Target: DUF1330 domain-containing protein, from bacteria.

Target sequence: MTALIVIELTVKNGDKLKEYSAQTPAILKKFNGELLIKGKTSQLHDSANLSPAYDTMVVFQFPSKEDASAWYNSPEYQELLGLRDEAMSSTFKLLA

Starting nanobody (VHH), numbered sequentially along the chain: EVQLVESGGGLVQAGGSLRLSCVASGIELSPYQMAWYRQPPGNERDWVATIFRDRTSYADSVKGRFTVSRDNAKNTLYLQMNSLEPEDTATYYCWDDWYYIWGQGTLVTVSS

Predicted complex (target, then binder):
Amino acid sequence: MTALIVIELTVKNGDKLKEYSAQTPAILKKFNGELLIKGKTSQLHDSANLSPAYDTMVVFQFPSKEDASAWYNSPEYQELLGLRDEAMSSTFKLLA
Amino acid sequence: EVQLVESGGGLVQAGGSLRLSCVASGIELSPYQMAWYRQPPGNERDWVATIFRDRTSYADSVKGRFTVSRDNAKNTLYLQMNSLEPEDTATYYCWDDWYYIWGQGTLVTVSS
Repeated sequence: MTALIVIELTVKNGDKLKEYSAQTPAILKKFNGELLIKGKTSQLHDSANLSPAYDTMVVFQFPSKEDASAWYNSPEYQELLGLRDEAMSSTFKLLA
Repeated sequence: EVQLVESGGGLVQAGGSLRLSCVASGIELSPYQMAWYRQPPGNERDWVATIFRDRTSYADSVKGRFTVSRDNAKNTLYLQMNSLEPEDTATYYCWDDWYYIWGQGTLVTVSS
């Protein structure tokens, strides 16, 4: 069954994002992931009003939940988490 | 190494046309989002046009005059600029939203 990784983010450091983004497309492809959509978001409602409003959403599509999990947990991707967290504030959610 | 190199800028009379090119190396441009921006002298960088897959969008100031397109075989993004006016004078930059990189820019000067 097709799975999605839904990411909400705001960029913190453009140079770190460039460094991260140079490496991540190849890793995504290795696990059969592909970019489904990326866009800027506008807030329509936020009952909680606690966190910074993320301004960007990215959605990756994978052939299966297993592929999506394997991608996220891969050594190649996991080694980038420090760089990712310097580059952006983000949440990652698996929708399967 | 991923690189974007713009070319095609120059001096042109008002009412004229130019075609800018942005050649990518180290990546494939399709299907990723790409954009053109411009920076007028002494001003901030302004969005001009975006292409995502086969969809395009434009800033109001250039609609009907500029056309963004992509040639995947040549790994090249284009900006066709028609009916140029002095207000279009700027350094034009290619932007790759997937790799989060800019090109070095190409200068367009439109004389009256």

All structures and effects on binding here are computed rather than measured.

## Variant 1: F52L+W98F

Assuming the F52L+W98F variant were built, would it beat the starting nanobody at binding the target?

Result: Probably not; it is predicted to fall short. The binder loses an aromatic ring in CDR2 and shrinks another in CDR3. Neither design can be placed reliably on the target, so contacts cannot explain the drop.

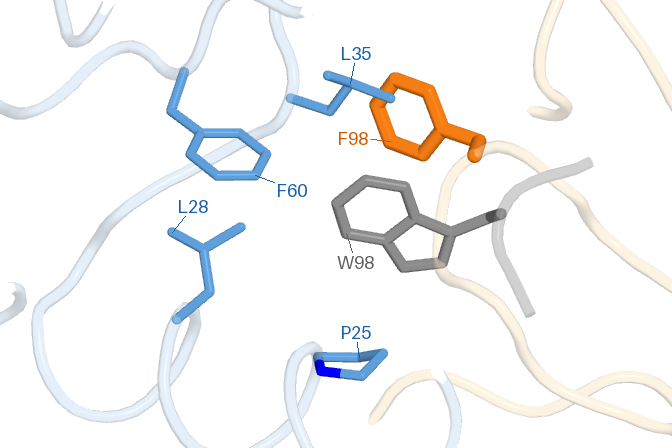
W98F near target Pro25, Leu28, Leu35 and Phe60, with the old side chain gray, the new one orange and target residues blue. Here and below, any dashes link polar atoms that lie close in one sampled model; the text counts only contacts that most of the models share.

## Variant 2: Y100H+I101V

Does Y100H+I101V weaken binding?

Result: Yes, it is predicted to. Both CDR3 side chains become smaller, but with no trustworthy complex before or after, the cause is unclear.

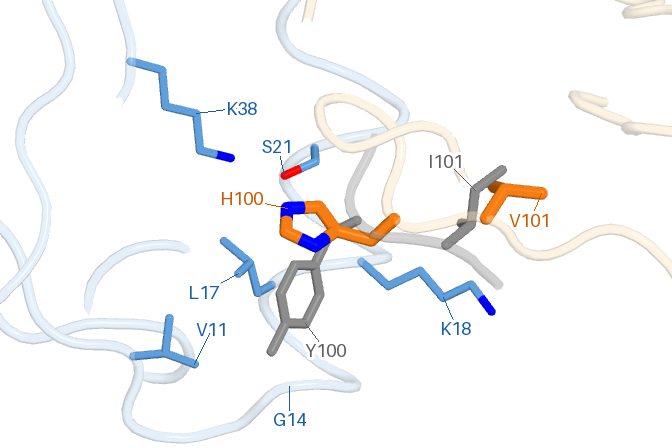
Y100H+I101V near target Leu17, Lys18, Ser21 and Lys38.

## Variant 3: D97P

Does binding survive D97P intact?

Result: No, predicted binding weakens. Proline removes a negative charge and constrains the CDR3 backbone. Either could matter, though the binder's placement remains uncertain.

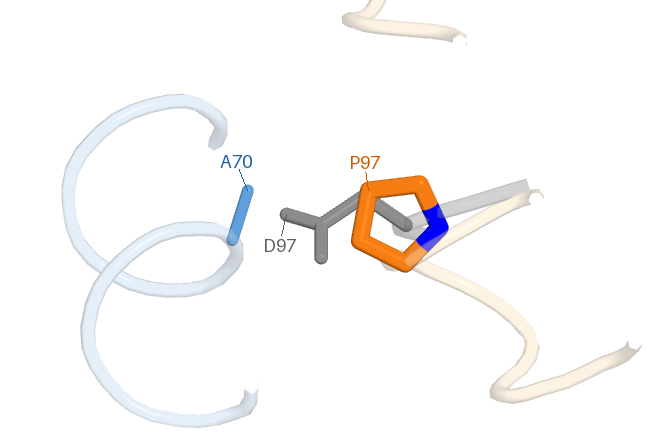
D97P near target Ala70, with the old binder overlaid on the new pose.

## Variant 4: Y99M

What's the binding verdict on Y99M?

Result: Unfavorable: weaker predicted binding. A flexible thioether replaces an aromatic ring in CDR3, with no dependable contacts to interpret. The starting nanobody remains the parent sequence.

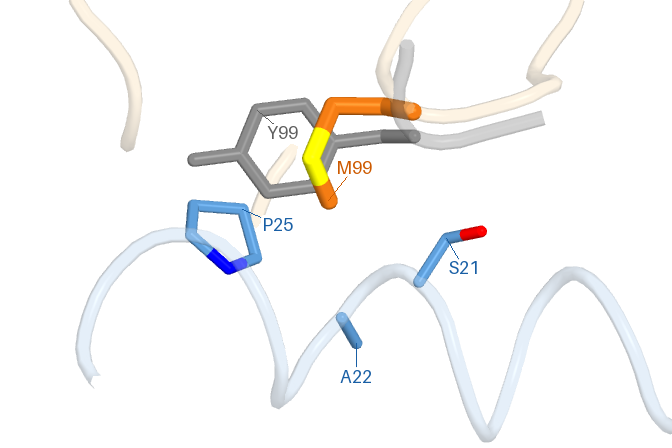
Y99M beside target Ser21, Ala22 and Pro25.

## Variant 5: R53K+Y100I

Can I order R53K+Y100I without worrying about losing binding?

Result: Yes, binding is predicted to improve greatly. A credible complex now emerges. In CDR2, Lys53 hydrogen-bonds to the backbone of target Leu35 and Leu36. In CDR3, Ile100 rests against the target's helical Leu17 and Lys18, where a branched hydrocarbon plausibly suits the leucine and the lysine's nonpolar stem.

Neither mutation can be credited alone. Both carry forward into the new parent sequence.

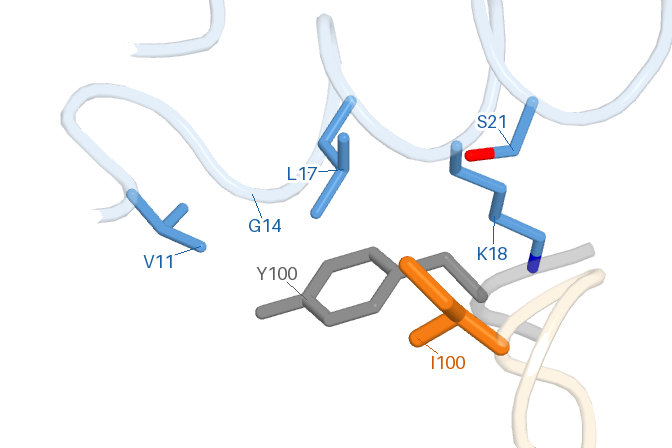
Y100I among target Val11, Gly14, Leu17, Lys18 and Ser21.

## Variant 6: F52Y

If F52Y were built, would it bind better than the parent sequence?

Result: Probably not; it is predicted to fall far short. Binder Phe52 lies against Leu35, Leu36 and Ile37 on a target strand, while the tyrosine variant has no reliable placement. The added hydroxyl may be hard to accommodate on this hydrophobic stretch.

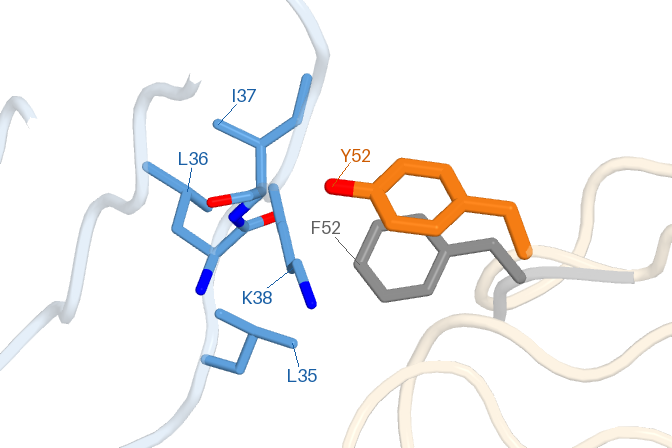
F52Y overlaid on the parent's pose beside target Leu35, Leu36, Ile37 and Lys38.

## Variant 7: I100F

Does I100F weaken binding?

Result: Yes, predicted binding drops sharply. Binder Ile100 nestles against target Leu17 and Lys18, but with phenylalanine the complex becomes uncertain. The original tyrosine also came with an uncertain complex, suggesting that this spot prefers a compact aliphatic group to a ring.

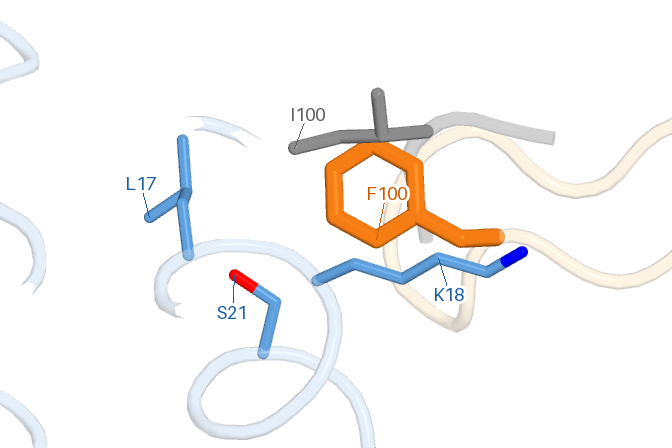
I100F beside target Leu17, Lys18 and Ser21.

## Variant 8: Y32W

Does binding survive Y32W intact?

Result: Yes, and it is predicted to improve. In CDR1, tyrosine and tryptophan both contact Pro25 on a target helix and Leu35 on a target strand. The partners are unchanged, so the broader indole may simply cover them better. Y32W joins R53K+Y100I in the parent sequence.

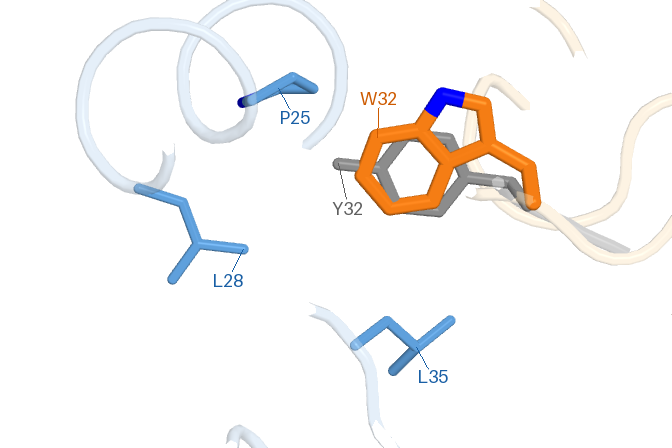
Y32W beside target Pro25, Leu28 and Leu35.

## Variant 9: D97S

What's the binding verdict on D97S?

Result: Unfavorable: much weaker predicted binding. Asp97 in CDR3 sits against target Lys38, forming a salt bridge and a backbone hydrogen bond. Neutral serine cannot supply the charge pairing, which may be why no convincing complex remains.

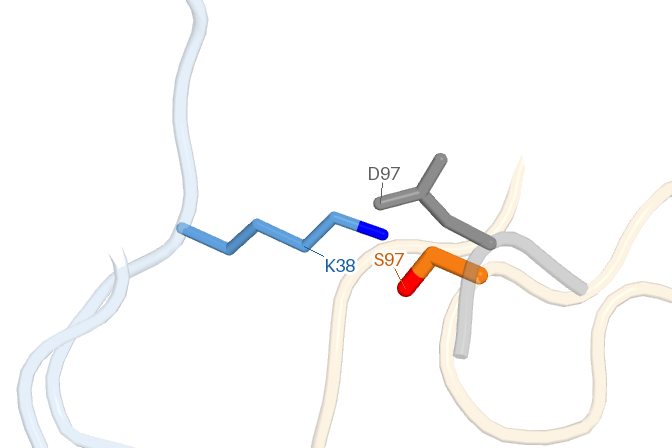
D97S overlaid on the parent's pose beside target Lys38.

## Variant 10: D97Y+Y99E

Can I order D97Y+Y99E without risking a loss of binding?

Result: No, binding is expected to drop steeply. The binder gives up its salt bridge to target Lys38 and puts a charge where Tyr99 meets the target's nonpolar Ala22 and Pro25. Either change could explain why its placement becomes uncertain.

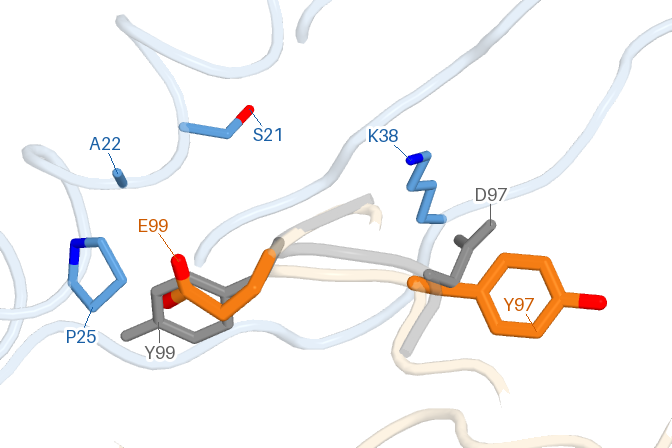
D97Y+Y99E overlaid on the parent's pose near target Ser21, Ala22, Pro25 and Lys38.

## Variant 11: E28R

Assuming E28R were built, would it beat the parent sequence?

Result: Probably not; its computed binding is far weaker. Glu28 in CDR1 only grazes target Lys29, yet the arginine variant cannot be placed reliably. Repulsion between positive charges is possible, but such a faint contact hardly explains so large a loss.

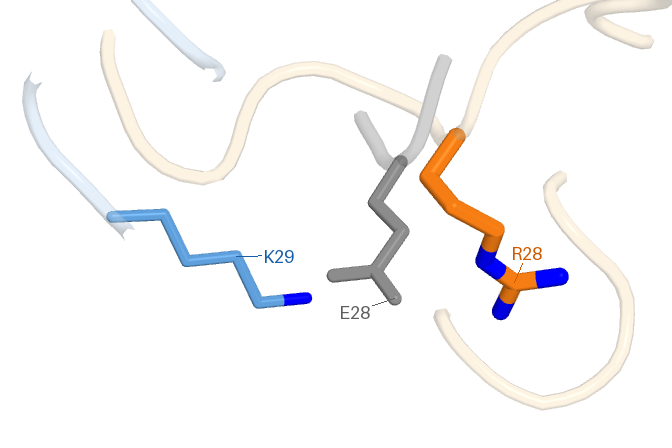
E28R overlaid on the parent's pose near target Lys29.

## Variant 12: W98F

Does W98F weaken binding?

Result: Yes, severely, according to the prediction. Trp98 in CDR3 lies among target Ser21, Pro25, Leu35, Lys38, Val58 and Phe60, and hydrogen-bonds to target Thr24 and the Ser21 backbone. With phenylalanine, no dependable complex emerges, probably because its ring fills less space and lacks the indole NH donor.

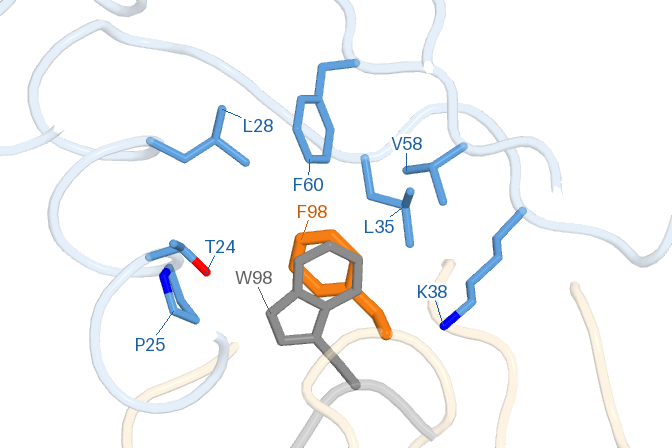
W98F among target Thr24, Pro25, Leu35, Lys38, Val58 and Phe60.

## Variant 13: R55S+Y99M

Does binding survive R55S+Y99M intact?

Result: No, modelled binding weakens greatly. In CDR2, Ser55 gives up arginine's glancing contact with target Leu36 and Ile37. Binder Met99 keeps tyrosine's contact with target Ala22 but trades Pro25 for Ser21.

Elsewhere, binder Trp32 gains target Leu28, while binder Phe52 loses target Ile37. Reduced aromatic packing may be responsible, though the two mutations cannot be separated here.

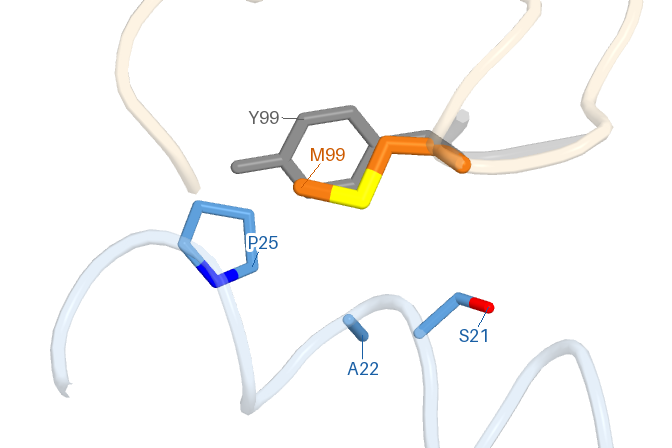
Y99M beside target Ser21, Ala22 and Pro25.

## Variant 14: R55H

What's the binding verdict on R55H?

Result: Unfavorable: weaker computed binding. Binder Arg55 brushes target Leu36 and Ile37, whereas histidine makes no consistent contact. Shorter reach may matter, as it might for serine, but the contact evidence is thin.

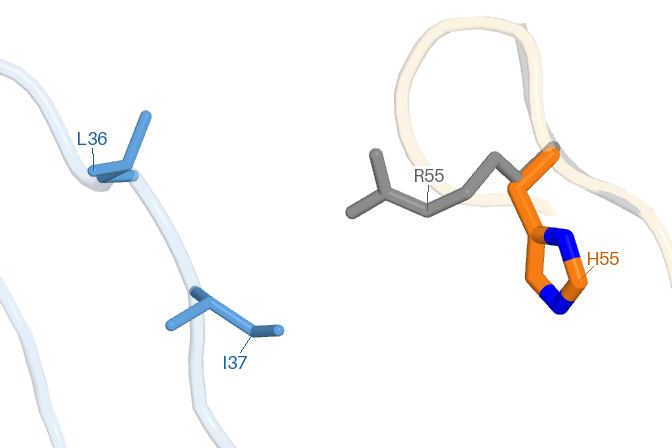
R55H near target Leu36 and Ile37.

## Variant 15: E28D+K53R

Can I order E28D+K53R without worrying about losing binding?

Result: No, a large drop is predicted. Both charges are preserved, yet the complex becomes uncertain. In the parent sequence, Glu28 skims target Lys29 and Lys53 hydrogen-bonds to the target's Leu35 backbone. Arginine's bulkier tip may fit that strand poorly, although the shorter aspartate could also contribute.

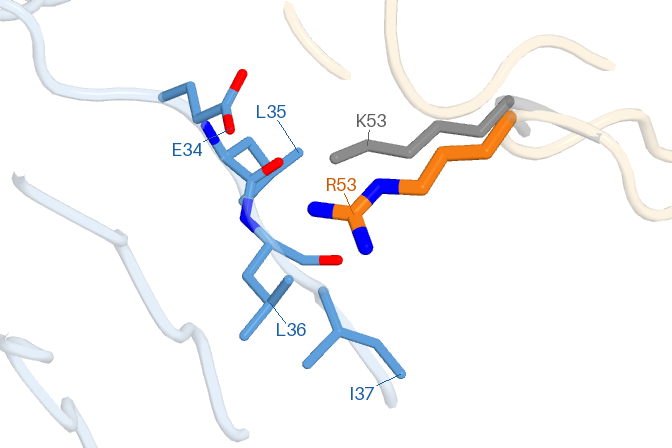
K53R overlaid on the parent's pose beside target Glu34, Leu35, Leu36 and Ile37.

## Variant 16: W32F

If W32F were built, would it bind better than the parent sequence?

Result: Probably not; predicted binding is much weaker. Binder Phe32 still touches target Pro25 and Leu35, so the partners alone do not explain it. Tryptophan outperforms both phenylalanine and tyrosine here, suggesting that ring area matters.

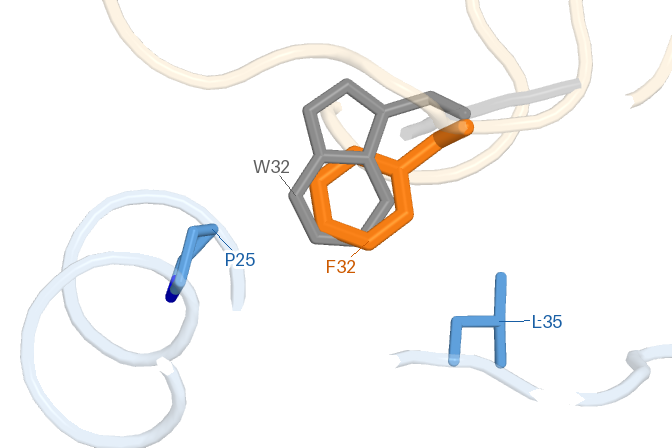
W32F beside target Pro25 and Leu35.

## Variant 17: F52L+Y99F

Does F52L+Y99F weaken binding?

Result: Yes, the predicted loss is large, and the binder has no reliable placement. F52L removes the ring lying on target Leu35, Leu36 and Ile37, while Y99F strips the hydroxyl from the ring on target Ala22 and Pro25. Staying hydrophobic seems insufficient, but neither mutation can be singled out.

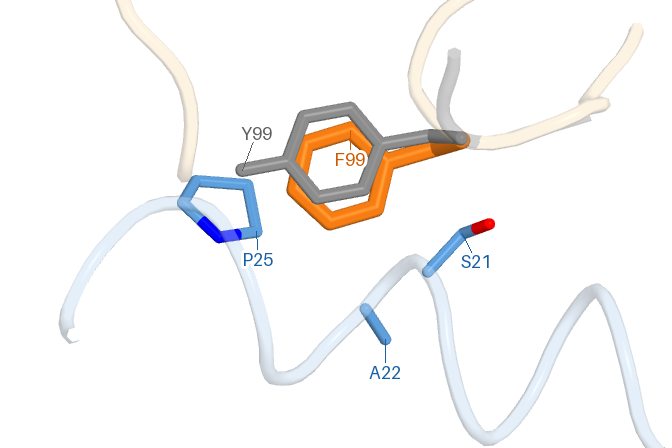
Y99F overlaid on the parent's pose beside target Ser21, Ala22 and Pro25.

## Variant 18: F52L+W98Y

Does binding survive F52L+W98Y intact?

Result: No, it is expected to weaken greatly. The binder loses both the Phe52 ring on the target strand and the Trp98 indole between helix and strands, leaving no convincing complex. Tyrosine can donate a hydrogen bond, but its geometry may not suit target Ser21 and Thr24. Either mutation could be responsible.

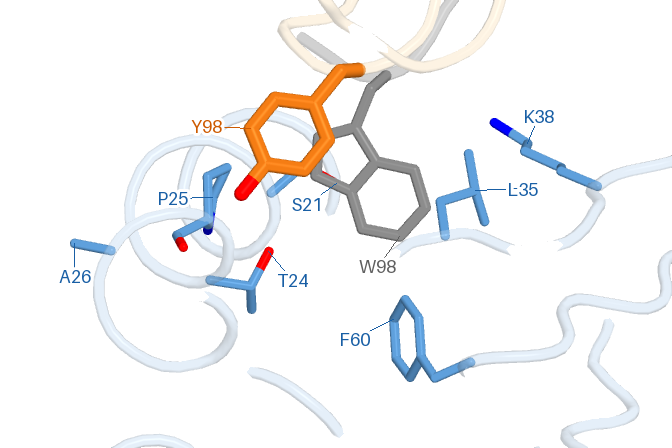
W98Y overlaid on the parent's pose among target Ser21, Thr24, Pro25, Leu35, Lys38 and Phe60.

## What this target wants

The best design is Y32W+R53K+Y100I, from variant 8. It is predicted to bind far better than the starting nanobody, with moderate confidence in the modelled interface.

Final sequence: EVQLVESGGGLVQAGGSLRLSCVASGIELSPWQMAWYRQPPGNERDWVATIFKDRTSYADSVKGRFTVSRDNAKNTLYLQMNSLEPEDTATYYCWDDWYIIWGQGTLVTVSS

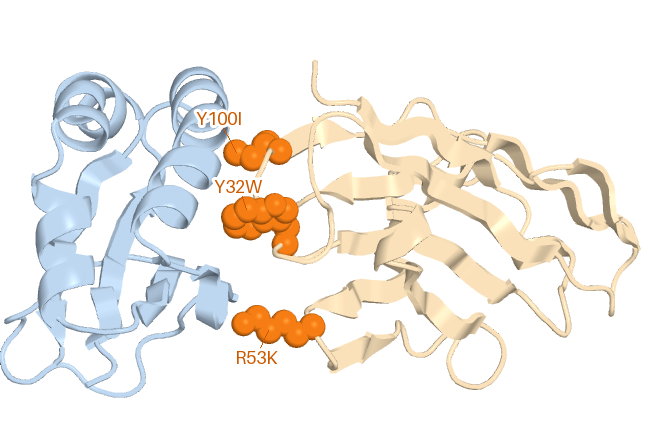
The final complex, with the target pale blue, the binder pale orange and side chains that differ from the start as orange spheres.

The predictions favor a largely hydrophobic binder surface spanning the target's helical and strand residues. At its center, binder Trp98 combines broad packing with hydrogen bonding. Around it, they favor a wide indole at binder position 32 over target Pro25 and Leu35, phenylalanine at 52 along target Leu35 to Ile37, and compact isoleucine at 100 against target Leu17 and Lys18.

The favored polar anchor is binder Asp97, paired with target Lys38. Binder Lys53 on the target's Leu35 backbone and binder Tyr99 on target Ala22 and Pro25 also look worth keeping, though that evidence comes mostly from paired mutations.

The predictions argue against smaller rings at binder positions 32 and 98, a hydroxyl at 52, an aromatic ring at 100 and loss of the acid at 97. Even the binder's peripheral Glu28 and Arg55 fare better than the replacements tried, so a light contact does not mean a position is free to change.